Engineer: The target is a flavin reductase like domain-containing protein.

Target sequence: MSAQDINEGLHYVTYGLYIVTTADEGKQNGLIVNTVFQVTAEPARVAISVNKKSLTHEMITKSRVFAAMPLEQQTPLPFIGIFGFRTGRTFDKLAKVPHKTGFLGCPIVTEHTLSYMEIEVCQTLDVGSHTLFVGEVKDAGVIKPQGTALTYAYYHDVIKGKTPAGATHL

Starting minibinder: SRRYRRALRAALQAVGARLMEVNRERNGSAGDIPDTPEFRAVLASILRDAAREFPEVESPGFSFRALAERGLSISEFFDLLMA

Analyst: All structures and binding outcomes here come from computation, not measurement.

Engineer: What does R18M+N27D do in the first trial?

Analyst: It is predicted to improve binding greatly, and becomes the working design. The start has no reliable placement on the target. Now D27, in binder helix 1, hydrogen-bonds to target N51 and H130, while M18 only grazes target K160. The carboxylate may provide an anchor, but the replacements aren't tested separately.

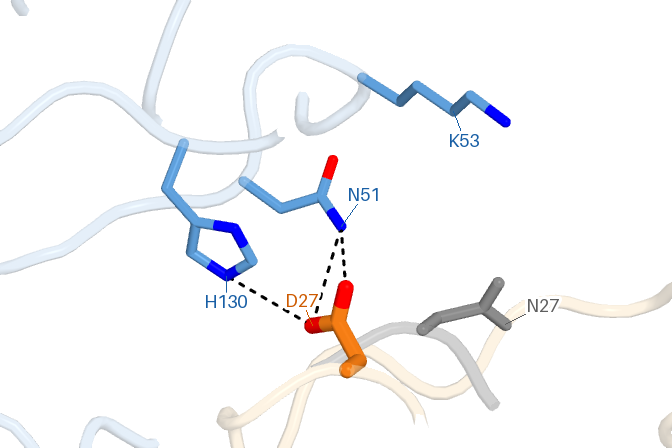
N27D near target N51, K53 and H130, with the old side chain gray, the new one orange and target residues blue. These views use one predicted model apiece and draw its polar contacts as dashes; the text goes by what most predictions agree on, which may be fewer bonds.

Engineer: What about F78Y+M82E, in helix 4?

Analyst: The modelled interaction gets weaker. Y78 keeps the phenylalanine's packing and adds a hydrogen bond to the backbone of target P78. E82 trades packing on that proline for a salt bridge with target R86. Polar gains may not repay lost nonpolar contact here.

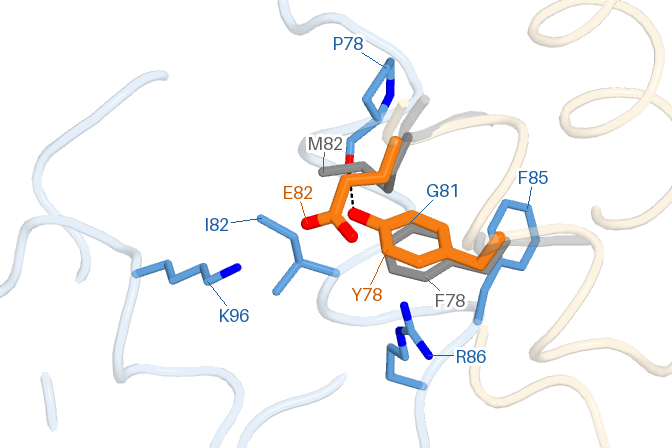
F78Y and M82E near target P78, F85 and R86.

Engineer: And Q13L+R24L+G28N?

Analyst: The modelled interaction gets much stronger, so all three join the working design. In helix 1, L13 extends its packing beyond target L77 and P78 to A167 and L170, and L24 adds target L17 to its Y152 contact. Loop residue N28 hydrogen-bonds to target N34 through both backbone and side chain, and rests on T35. The leucines plausibly suit these nonpolar neighbours, but the binder also shifts, so credit is hard to assign.

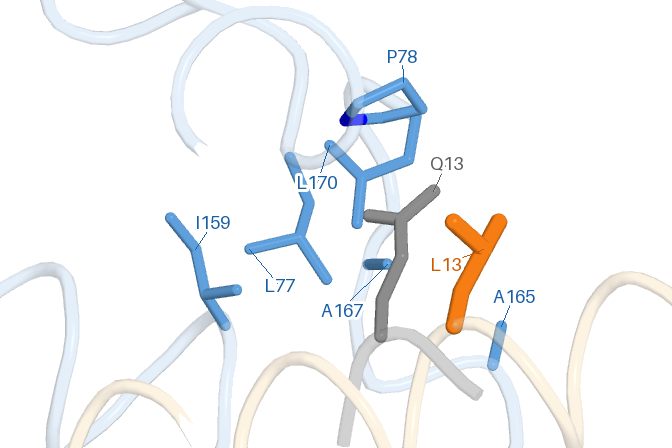
Q13L near target L77, P78, A167 and L170.

Engineer: How does N28D+I33S fare?

Analyst: It is predicted to impair binding severely. D28 keeps the backbone pairing with target N34 but loses the side-chain bond, perhaps because aspartate lacks the amide's donor. Further along the loop, the smaller S33 gives up isoleucine's packing on target N51.

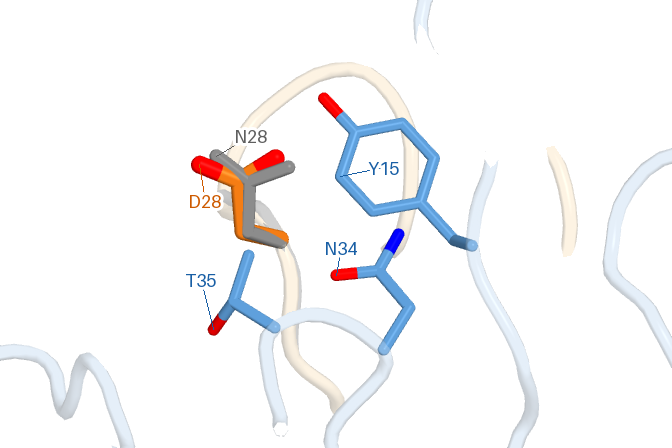
N28D near target Y15, N34 and T35.

Engineer: What happens with A17G+D27Q?

Analyst: A much weaker modelled interaction results. G17 loses alanine's packing on target I159, and glycine may loosen helix 1. Q27 still bonds to target N51, but holds H130 only through its own backbone. Binder N28 also loses its side-chain bond to target N34.

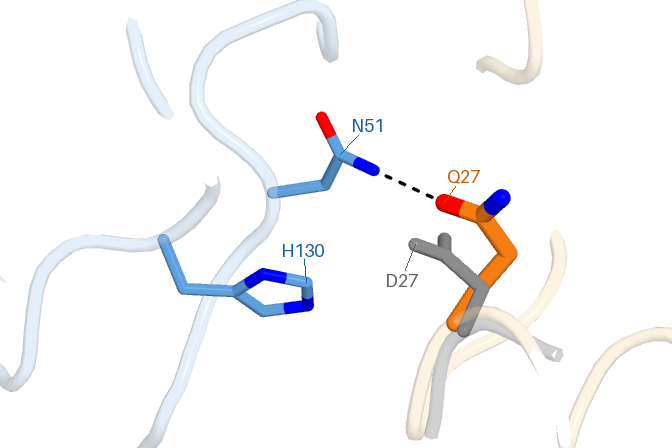
D27Q near target N51 and H130.

Engineer: And A17Y+F78D?

Analyst: The prediction is impaired binding. Y17 spreads over target L77, Y155, I159 and T163. D78 forms a salt bridge with target R86 but abandons P78, G81 and I82, and binder S75 loses its bonds to R86. Removing the phenyl ring may cost more than the tyrosine supplies.

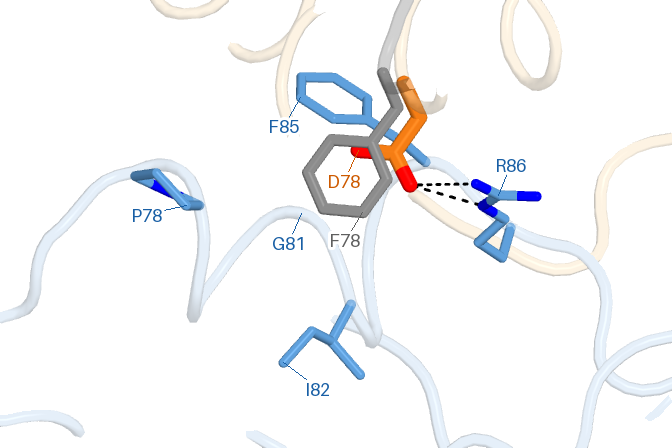
F78D near target G81, I82, F85 and R86.

Engineer: What comes of M18F+I74F?

Analyst: The modelled interaction gets far weaker, with no dependable placement left. M18 had no lasting target contact, while I74, in helix 4, lay against target F85. A bulkier ring might crowd that spot, though there are no new contacts to check.

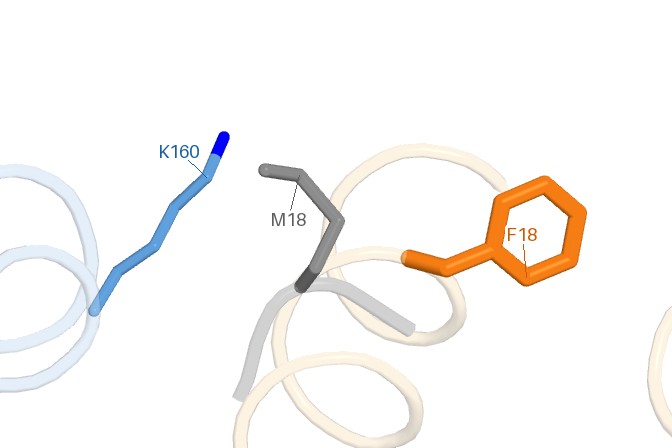
M18F near target K160.

Engineer: How about D27Q+G31F+D32T?

Analyst: Predicted binding is sharply impaired, and the binder again has no settled position. In the working design's loop, G31 pairs backbones with target G84, and D32 hydrogen-bonds to target N29, T56 and G88 and forms a salt bridge with K93. Threonine lacks that charge and phenylalanine may not fit, but Q27 could contribute too.

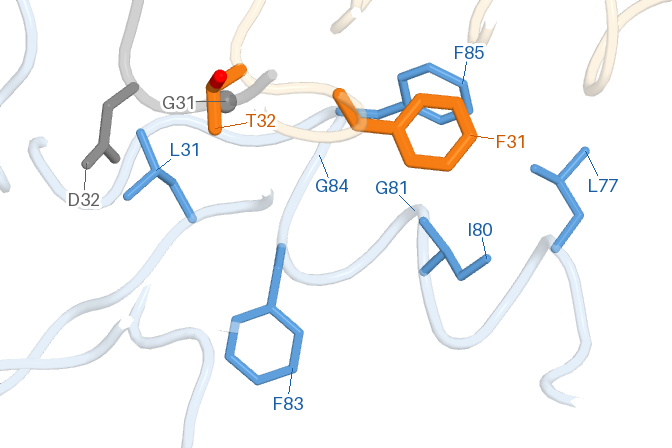
D32T and G31F, laid onto the earlier design's pose, near target L31, G84 and F85.

Engineer: What does A17E+E21D do?

Analyst: This pair is predicted to improve binding and enters the working design. E17 keeps alanine's contacts with target Y155 and I159, adding packing on L77 and a salt bridge with K162. The shorter D21, a helical turn away, swaps a hydrogen bond to target H156 for bonds to Y152, and touches I159. Either could be responsible.

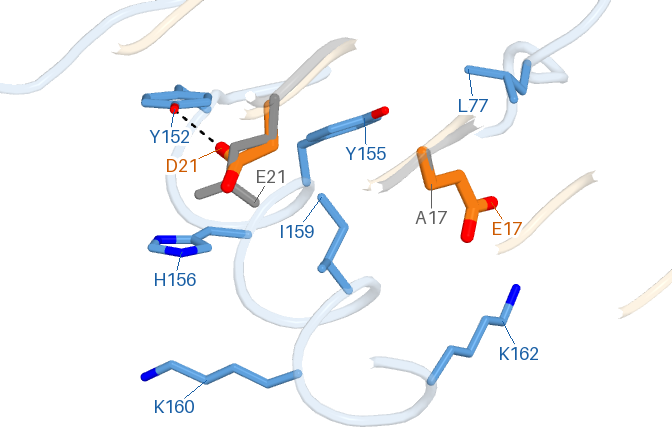
E21D and A17E near target Y152, H156, I159 and K162.

Engineer: And E25Y+I33T?

Analyst: The modelled interaction is about unchanged, so the working design stays. Helix 1 residue 25, which only brushed target Y152, now reaches L170. T33 loses target S54 but keeps N51, perhaps because it is branched like isoleucine. A gain and a loss may cancel.

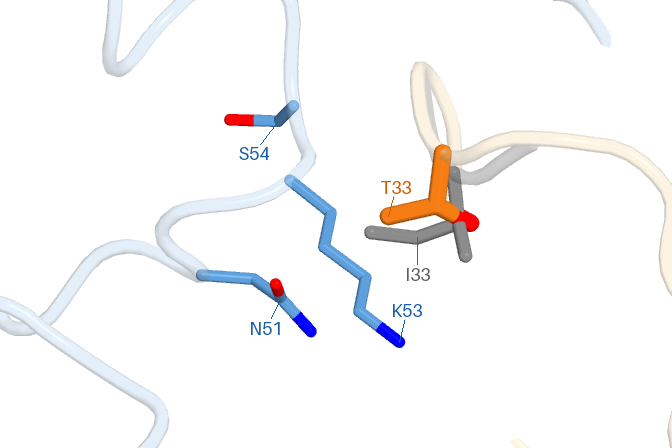
I33T near target N51, K53 and S54.

Engineer: What about A14Q+N23F+A50Y?

Analyst: Together they weaken the modelled interaction greatly. All three sites had little or no target contact. Q14 now meets target K162, Y50 in helix 2 meets P164, and F23 finds no lasting partner. Binder P34 leaves target K53, and binder S75 loses its backbone bond to target R86, but the contacts don't readily explain so large a drop.

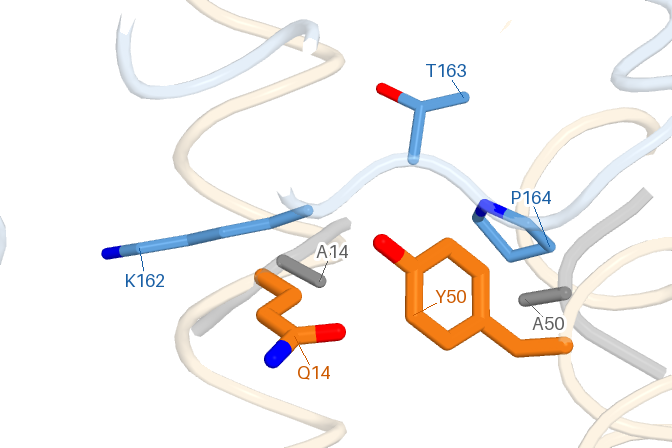
A14Q and A50Y near target K162, T163 and P164.

Engineer: How does E17K+F54S turn out?

Analyst: It is predicted to impair binding. K17 bonds to the target backbone at Y155, H156 and I159, but reversing the charge removes the K162 salt bridge. Loop position 54 makes only faint contact either way. The binder shifts, pulling its L13 off target L77 and its L19 off target F85, which may outweigh the new bonds.

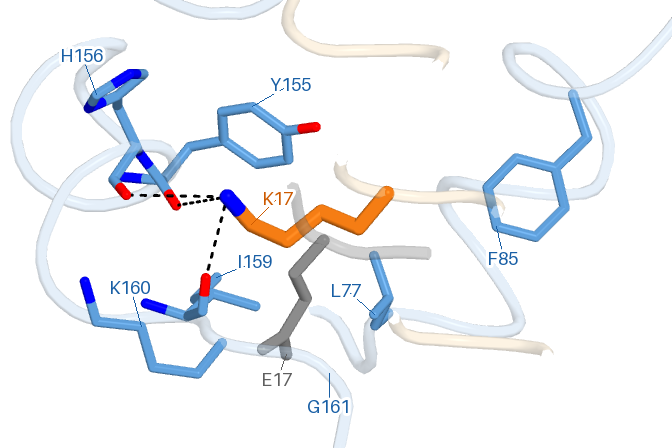
E17K near target Y155, H156, I159 and K160.

Engineer: And D32E+L81E?

Analyst: The modelled interaction becomes much weaker, and no credible placement remains. E32 keeps the charge, but its extra length may not fit the polar pocket around target N29, T56 and K93. L81 hardly touched the target, though a charge there could disturb the packing of helix 4.

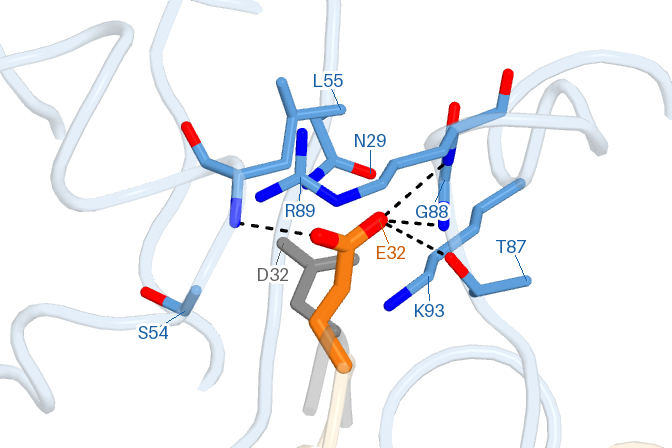
D32E near target N29, S54, G88 and K93.

Engineer: What happens with D27Y+N28G?

Analyst: Predicted binding suffers heavily. Both positions keep their backbone bonds, but Y27 loses target N51, and G28 loses the side-chain bond to target N34 and the packing on T35. Backbone contacts alone seem insufficient here.

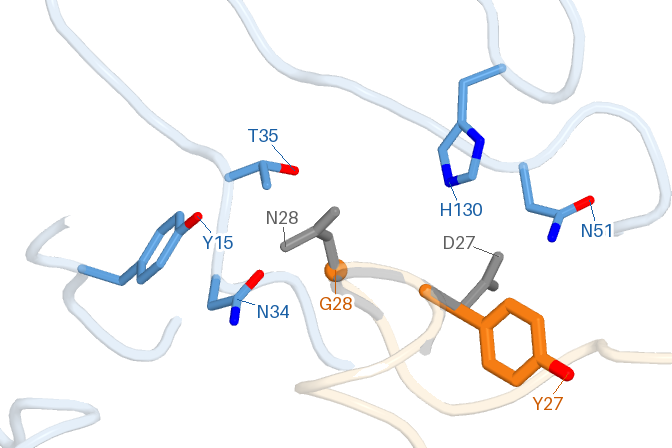
N28G and D27Y near target N34, T35, N51 and H130.

Engineer: How about E17A+G31A+I74F?

Analyst: The modelled interaction gets far weaker, leaving the binder without a reliable position. A17 cannot form the salt bridge to target K162, but earlier designs docked with alanine there. That points toward A31, beside target G84, or F74, beside target F85, without separating them.

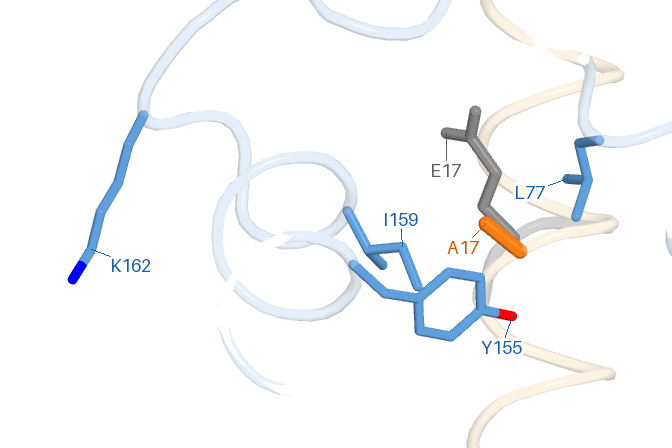
E17A near target L77, Y155, I159 and K162.

Engineer: And G16M+E25L, both in helix 1?

Analyst: They are predicted to impair binding greatly. M16 packs on target L77 and F85, and L25 on Y152, where contact had been faint. However, binder L13 loses target L77, and binder E17 loses its salt bridge to target K162. The added bulk may push the helix out of place.

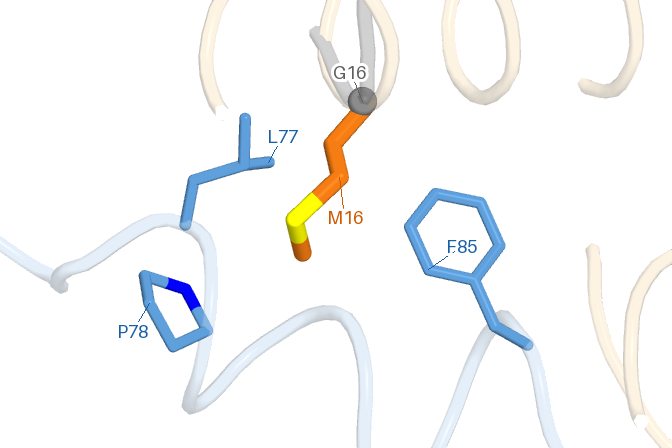
G16M near target L77, P78 and F85.

Engineer: What does A30E+E53K do?

Analyst: The modelled interaction weakens sharply. Loop residue A30 paired backbones with target I32 and sat against G84, whereas E30 only packs on target L31. Binder N28 also loses its bonds to target N34, suggesting a displaced loop. In helix 2, K53 loses glutamate's contacts with target P164 and A165.

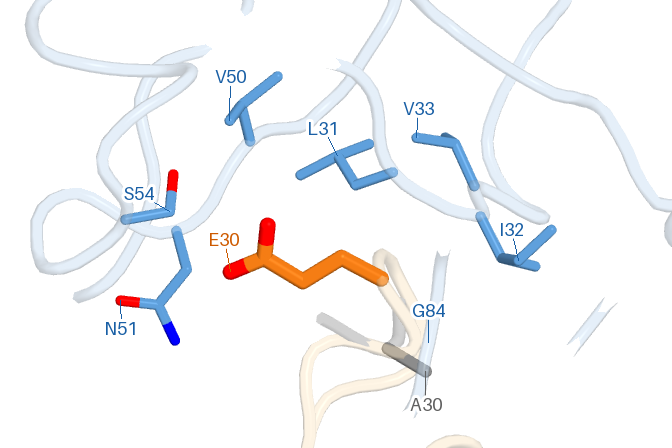
A30E near target L31, I32 and G84.

Engineer: Which design is best overall?

Analyst: The working design from trial 9, carrying Q13L+A17E+R18M+E21D+R24L+N27D+G28N. Its modelled interaction is far stronger than the start's, and its interface is confidently predicted.

Final sequence: SRRYRRALRAALLAVGEMLMDVNLERDNSAGDIPDTPEFRAVLASILRDAAREFPEVESPGFSFRALAERGLSISEFFDLLMA

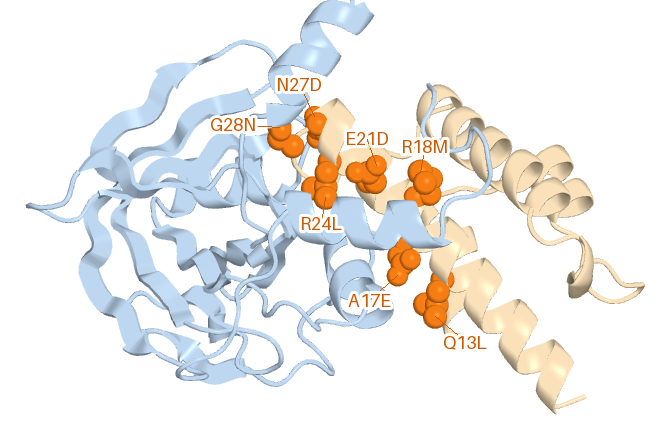
The final complex, with the target pale blue, the binder pale orange and side chains that differ from the start as orange spheres.

Engineer: What does this target want from a binder?

Analyst: The predictions favor a closely fitted stretch at the end of helix 1 and into the loop, though every trial combines replacements, so single-position preferences are inferences. Binder D27 bonds to target N51 and H130, and binder N28 offers an amide to target N34. Small binder residues A30 and G31 pair with the target backbone, and the short acid D32 reaches target N29, T56 and K93.

Along helix 1, they favor nonpolar L13, L19, M20 and L24 against target L77, F85, I80 and L17, with acidic E17 and D21 facing target K162 and Y152. In helix 4, binder I74 and F78 cover target F85, while binder S75 and D79 engage target R86. Binder E53 holds target P164 and A165.

They argue against extra bulk at binder positions 16, 30, 31 and 74, replacing D27, N28 or D32, reversing the charge at 17 or 53, and trading helix 4's nonpolar packing for salt bridges.